User: Which surface does this 81-residue minibinder cover on Tum1, the probable 3-mercaptopyruvate sulfurtransferase of Schizosaccharomyces pombe?

Target: MFSVGKKISFILPIKGVLQKLKDNAQKTVLLDATWYLPTDTKNGKKEYLESRLPGAQYFDIDEAKDHKNPLPHMLPPADEFASYVGKLGIDRNTNVIIYDRKGFFSSPRVFWTFKVFGHEHVFLFPNAFNAWKTEGLELETGEPRTPKPVVYEGAKLNKDLVASFDDIVKVIESPDAAGVHIVDARAHERFLGNVPESRPGLASGHIPTSINIPFTETTAAGITAPKPEEDLEKVFSSHGLTDKSVPIITSCGSGVTASVLFAALKECGFKDVRVYDESWSGYGKRANEDSSLLATGP

Starting binder: DLTEVEKYIIYAYWLFELAREYLEEGKYDRALQLVNLALKYAHRAHELSKKYGHTDLAEEAKRMIEEIEKLRQEIEDAMQS

A model of the two together, with the target as the first chain:
């Protein structure tokens, strides 16, 4: 019997997306979460305004943030999250399907954000534009729709999905007793400390005790989609991640690619995964001032 | 598991609902574009369902075409006022 016992998958192929639209089109919102590194010449909002999946709303990672925190992309307060998504026509019961134009890059960050605030009906649609065109379905152009705002009730930060700097310190102070894996999604040379960070004032290196799984090891065809589950399990096991019950904290530069690892780990059934939201943007400043927080090399 | 016909029916319905939303927002040119696109996919579904012998889906697509045409008329009427 091969039909049952499957984990609930939140990563949808186009057939799954169409099934969600069939089941409850009026309570489904497609979100374009396209975001590019500041050094990129492309702009996600400009691209959204030119074309999108029909009816899609734009989720701006740089607007839906803690505006009082100088660190990039920090989670907003719960009430500001609620206000933001409510203006996009999203309430607690809305099925939210998130894509980005790169495929599987920034959409996991938005997925994680919804999960953090307790929104359970949230899904990822990787490789969305290619899949859409391959099925003979047209994109929408011209002026996007303006949804009627709704009230989003019950947004509350789930701290089981978020790690703080203090959580990191507890792990590095007692690594054997903690039993927590810190996993760094950054490129290997950044982890080693062999190249400077692009943001000023950050140490070069990594969190002591952490292991490096560059997020691109979990993706296929560049960054267009996650690898199939069986291949993801091989990636994680090759790095010593085999026990699905061991707590994991993912980190990166600013929390975007750490969320790619979050999604990949959850797809493989890892039960306790948190994202360190500050990531290197916060930690690297502290490590620049306190060498006991810094490791370099393998 | 969705057939090719079922995908076009689902997509036509999705476009039809979006066209209705644009009509309510007063964005008539966009509403007209989407309702015409919905009609395109509903006709494609109808043609394929007949080709493949899916009688129930062919009837569904035909009813859908009628509803989409009614909405298109509503949009065209609103554009004249």
């Amino acid at each position: 019997m091969f039909s049952v016992g499957k984990k609930i998958s939140f990563i949808l192929p186009i057939k799954g997306v169409l099934q969600k639209l069939k089941d409850n089109a009026q309570k489904t919102v497609l979100l374009d979460a396209t975001w590019y590194l500041p050094t990129d010449t492309k702009n996600g909002k400009k691209e959204y305004l030119e074309s999108r999946l029909p009816g899609a709303q734009y989720f701006d990672i740089d607007e839906a943030k803690d505006h009082k925190n100088p660190l990039p992309h920090m989670l907003p307060p719960a009430d500001e999250f609620a206000s933001y998504v409510g203006k996009l026509g999203i309430d607690r019961n809305t099925n939210v399907i998130i894509y980005d134009r790169k495929g599987f890059f920034s959409s996991p960050r938005v997925f994680w954000t919804f999960k953090v605030f307790g929104h359970e009906h949230v899904f990822l649609f990787p490789n969305a534009f290619n899949a859409w065109k391959t099925e003979g379905l047209e994109l929408e152009t011209g002026e996007p729709r303006t949804p009627k705002p709704v009230v989003y009730e019950g947004a509350k930060l789930n701290k089981d999905l978020v790690a703080s700097f203090d959580d990191i310190v507890k792990v590095i102070e007692s690594p054997d007793a903690a039993g927590v894996h810190i996993v760094d999604a950054r490129a290997h040379e950044r982890f080693l400390g062999n190249v400077p960070e692009s943001r000023p004032g950050l140490a070069s290196g990594h969190i002591p005790t952490s292991i490096n799984i560059p997020f691109t090891e979990t993706t296929a065809a560049g960054i267009t989609a996650p690898k199939p589950e069986e291949d993801l399990e091989k990636v994680f096991s090759s790095h010593g991640l085999t026990d699905k019950s061991v707590p994991i904290i993912t980190s990166c530069g600013s929390g975007v690619t750490a969320s790619v690892l979050f999604a990949a780990l959850k797809e493989c059934g890892f039960k306790d995964v948190r994202v360190y939201d500050e990531s290197w943007s916060g930690y690297g400043k502290r490590a620049n001032e306190d060498s006991s927080l810094l490791a370099t090399g393998p | 598991d969705l057939t090719e016909v079922e995908k076009y029916i689902i997509y036509a319905y999705w476009l039809f609902e979006l066209a209705r939303e644009y009509l309510e927002e007063g964005k008539y040119d966009r509403a007209l574009q989407l309702v015409n696109l919905a009609l395109k996919y509903a006709h494609r579904a109808h043609e394929l369902s007949k080709k493949y012998g899916h009688t129930d889906l062919a009837e569904e697509a035909k009813r859908m075409i009628e509803e989409i045409e009614k909405l298109r008329q509503e949009i065209e009427d609103a554009m004249q006022s």

Model: Its first two helices cover a nonpolar patch around target Leu18, Leu21, Pro54, Trp132 and Leu137, and a charge-rich target loop from Glu138 to Lys148. All structures and binding effects here are computed, not measured. Each variant edits the template, the best binder so far.

User: What does leucine in place of Thr3 do?

Model: It is predicted to be harmful. Thr3 has no lasting contact and the leucine only grazes target Lys15, while binder Asp1 loses its salt bridge to that lysine, probably a poor trade.

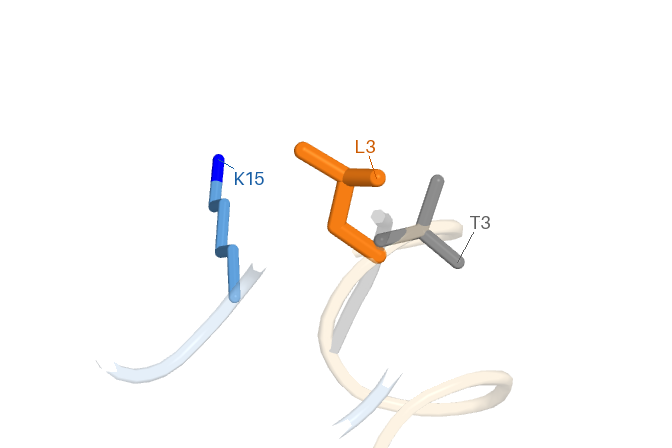
Leucine (orange) in place of Thr3 (gray), with target Lys15 (blue). The close-ups each come from a single predicted structure, whose polar contacts are dashed; only those that persist from model to model count as bonds in the text.

User: And methionine in place of Tyr11, with phenylalanine in place of Leu37?

Model: This probably comes out behind in the prediction. Tyr11 rests against target Pro54, Trp132 and Leu137, and Leu37 against target Glu138. The variant cannot be placed reliably, and neither edit can be singled out.

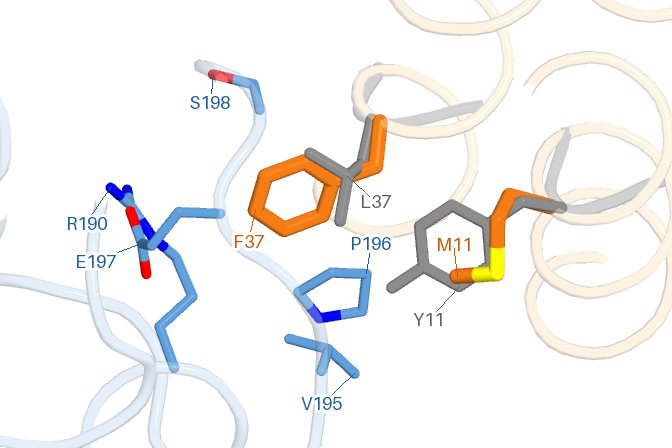
Methionine in place of Tyr11 and phenylalanine in place of Leu37, template superposed, with target Arg190 and Val195 to Ser198.

User: Methionine in place of Leu34, and leucine in place of Arg72?

Model: A large predicted gain makes this the template. Leu34 merely brushes target Glu140, whereas the longer methionine lies against it. Position 72 has no stable contact either way, but the credit cannot be divided.

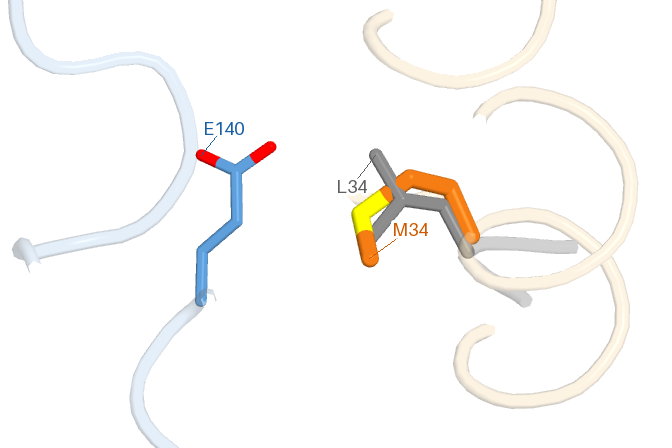
Methionine in place of Leu34, with target Glu140.

User: What about tyrosine in place of Lys7, valine in place of Glu21 and glutamine in place of Tyr22?

Model: The calculation strongly disfavors them. Lys7 and Glu21 form salt bridges with target Glu135 and Arg145 respectively, and Tyr22 hydrogen-bonds to target Glu140 and the loop backbone. Removing these anchors together may explain why no dependable pose emerges.

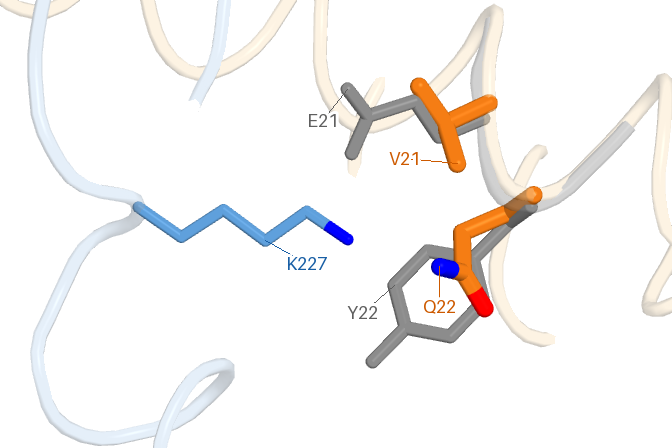
Glutamine in place of Tyr22 and valine in place of Glu21, template superposed, with target Lys227.

User: Glutamine in place of Trp14, aspartate in place of Glu21 and valine in place of Lys27?

Model: These are expected to reduce affinity. Trp14 contacts target Leu21 and Leu30, while Glu21 and Lys27 pair with target Arg145 and Glu143. The pose shifts and none of the replacements holds a contact, perhaps because all are shorter.

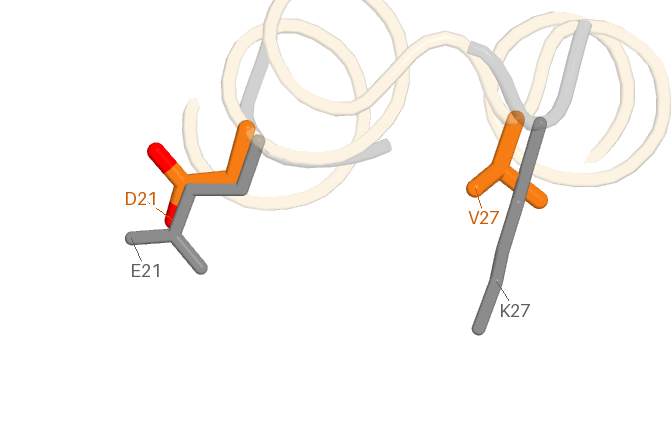
Valine in place of Lys27 and aspartate in place of Glu21, template superposed.

User: Methionine in place of Tyr11, leucine in place of Tyr13, leucine in place of Met34 and arginine in place of Leu72?

Model: This variant comes out ahead in the prediction and becomes the template, despite undoing both earlier accepted edits. Met11 gives up tyrosine's hydrogen bonds and its contact with target Pro54, but nestles among target Leu18, Trp132 and Leu137, which plausibly suit a flexible nonpolar chain. Position 13 still skims target Asn24, Leu34 eases off target Glu140, and Arg72 has no steady partner. No edit is isolated.

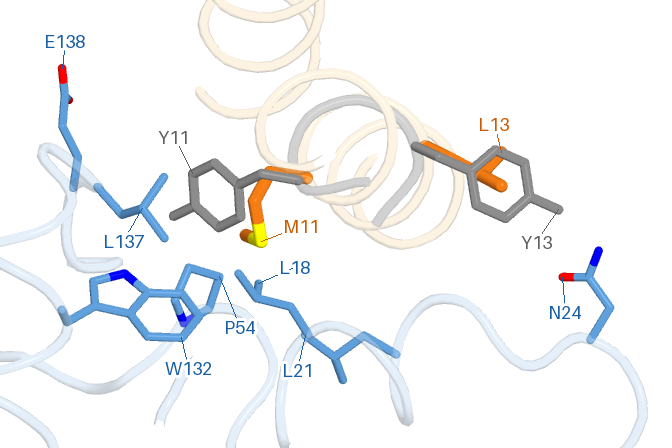
Methionine in place of Tyr11 and leucine in place of Tyr13, with target Leu18, Asn24, Trp132 and Leu137.

User: How about tyrosine in place of both Glu6 and Leu13?

Model: That is a large predicted loss. Neither residue at position 6 engages the target steadily, and either residue at 13 just brushes target Asn24, so the contacts do not explain it.

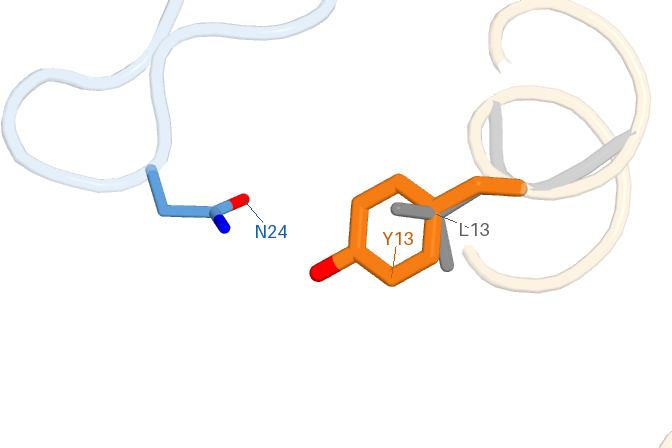
Tyrosine in place of Leu13, with target Asn24.

User: Leucine in place of Met11, with tyrosine in place of Leu13?

Model: The pair is predicted to be very harmful. The binder has no trustworthy placement. Branched leucine may fit poorly where methionine meets target Leu18, Trp132 and Leu137, though Tyr13 could share the blame.

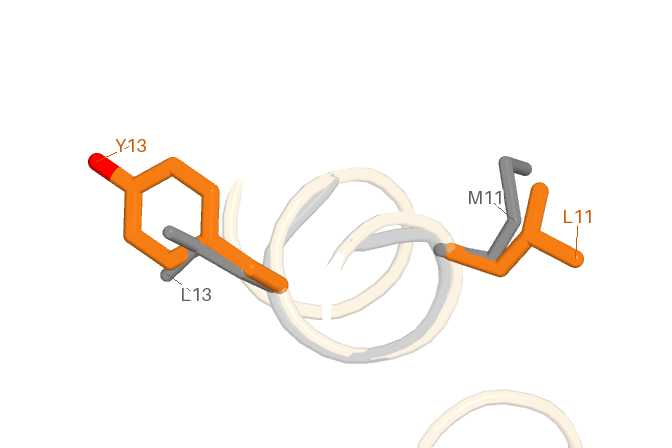
Leucine in place of Met11 and tyrosine in place of Leu13, template superposed.

User: Tyrosine in place of Leu13, with methionine in place of Leu15?

Model: This is disfavored by the calculation. Tyr13 hydrogen-bonds to target Asn24, which leucine only grazes, and position 15 stays against target Pro54. Binder Leu18 loses touch with target Arg145, which may offset the added bond.

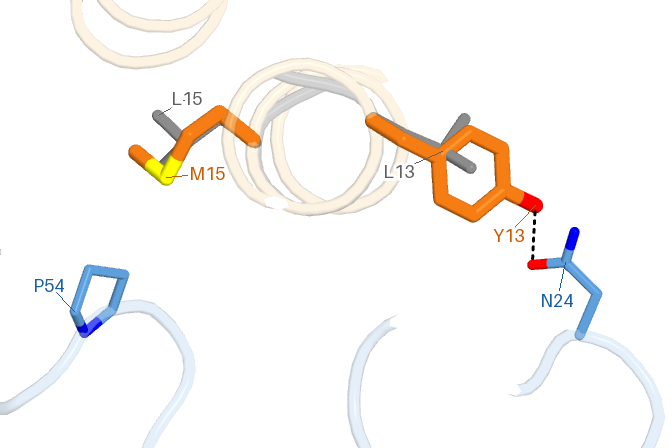
Tyrosine in place of Leu13 and methionine in place of Leu15, with target Asn24 and Pro54.

User: Methionine in place of Thr3, arginine in place of Glu4 and tyrosine in place of Leu13?

Model: They come out slightly behind in the prediction. Met3 gains contact with target Lys15, Arg4 removes a like-charge encounter with target Glu135, and position 13 stays marginal. However, binder Lys7 stops packing against target Leu18 and Leu137, possibly cancelling those benefits.

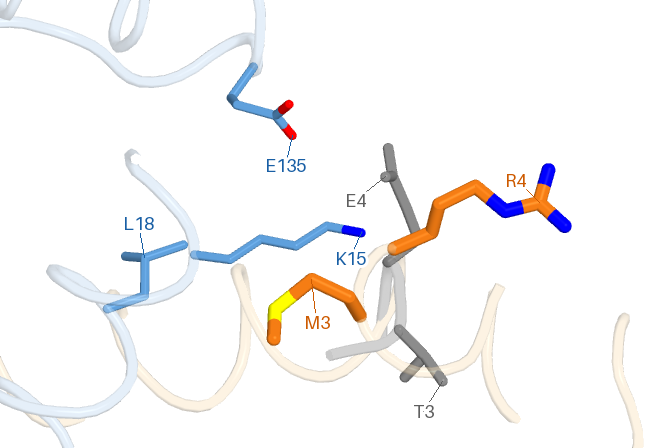
Methionine in place of Thr3 and arginine in place of Glu4, with target Lys15, Leu18 and Glu135.

User: Arginine in place of Lys7, with tyrosine in place of Leu13?

Model: This is expected to reduce affinity greatly. Arginine keeps the salt bridge to target Glu135 but lacks lysine's hydrogen bond to that residue's backbone and its packing against target Leu137. Shape may therefore matter alongside charge, although Tyr13, still only skimming target Asn24, clouds the comparison.

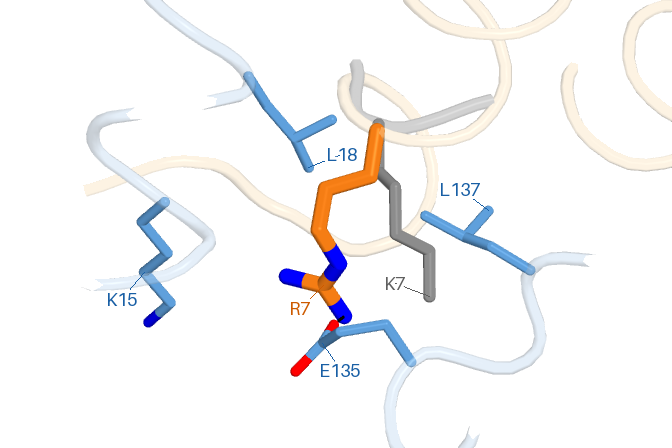
Arginine in place of Lys7, with target Lys15, Leu18, Glu135 and Leu137.

User: Leucine in place of Glu17, glutamate in place of Arg20 and leucine in place of Met64?

Model: They are predicted to be slightly helpful, and the template takes all three. Unlike the glutamate, Leu17 leans on target Gln26, while positions 20 and 64 remain without stable contacts. Binder Glu6 also gains a salt bridge to target Lys22. These additions may contribute, but the edits' shares are unknown.

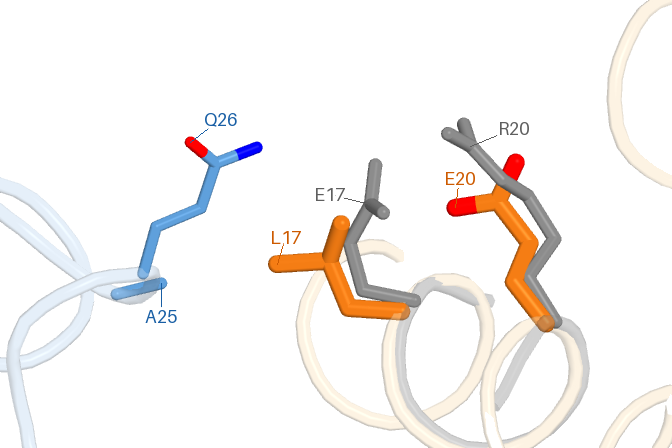
Leucine in place of Glu17 and glutamate in place of Arg20, with target Ala25 and Gln26.

User: Glutamine in place of Trp14, and phenylalanine in place of the binder's Leu18?

Model: The variant falls far behind in the prediction. Tryptophan spans target Leu21, Ala25 and Leu30 and hydrogen-bonds to the backbone of target Pro54, whereas glutamine reaches only Leu21. Phe18 keeps leucine's partners, target Pro54, Gly55 and Arg145, so the missing tryptophan ring seems the likelier cause, though it is not tested alone.

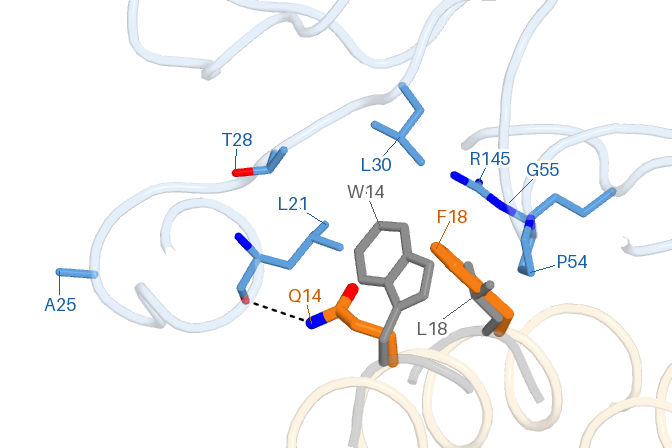
Glutamine in place of Trp14 and phenylalanine in place of binder Leu18, with target Leu21, Ala25, Leu30, Pro54 and Arg145.

User: And histidine in place of Lys40?

Model: This single edit brings a large predicted loss. Lys40 forms a salt bridge with target Glu138, and with histidine the binder's placement becomes uncertain. Being shorter and mostly neutral, histidine presumably cannot sustain that pairing.

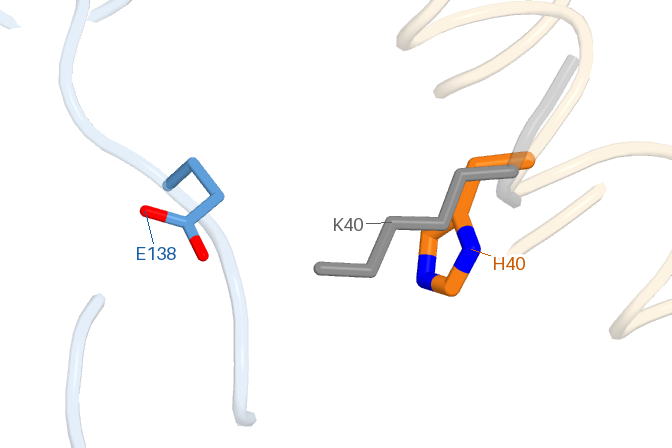
Histidine in place of Lys40, with target Glu138.

User: Which design is best overall?

Model: The current template, which is far ahead of the start in the prediction and has a confidently modelled interface. It carries methionine in place of Tyr11, glutamate in place of Arg20, and leucine in place of Tyr13, Glu17 and Met64.

Final binder: DLTEVEKYIIMALWLFLLAEEYLEEGKYDRALQLVNLALKYAHRAHELSKKYGHTDLAEEAKRLIEEIEKLRQEIEDAMQS

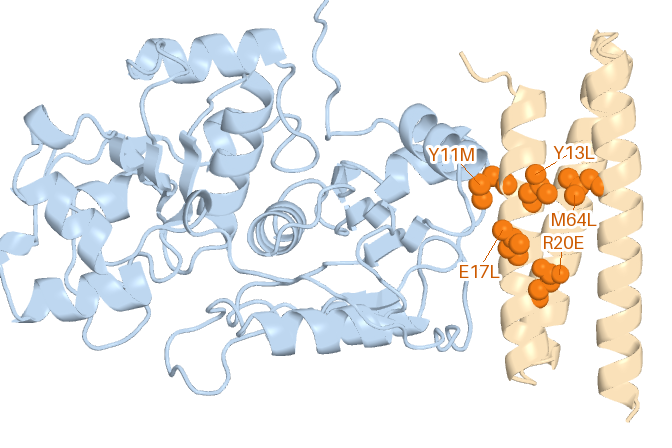
The final complex, with the target pale blue, the binder pale orange and side chains that differ from the start as orange spheres.

User: What does this target want from a binder?

Model: On the nonpolar patch, the predictions favor a flexible hydrophobic chain at binder position 11 and a broad aromatic ring at 14, supported by binder Ile10, Leu15 and Leu18. Around it they favor long, complementary charged side chains: binder Lys7, Glu21, Lys27 and Lys40 face target Glu135, Arg145, Glu143 and Glu138 respectively, while binder Tyr22 hydrogen-bonds along the loop. Of these, only Lys40 is tested alone.

The predictions argue against shortening or neutralizing those anchors, and against assuming that similar residues, such as arginine at 7 or leucine at 11, are interchangeable with the ones there. They also lean toward leucine at binder position 13: every variant restoring tyrosine falls behind, though always alongside other edits.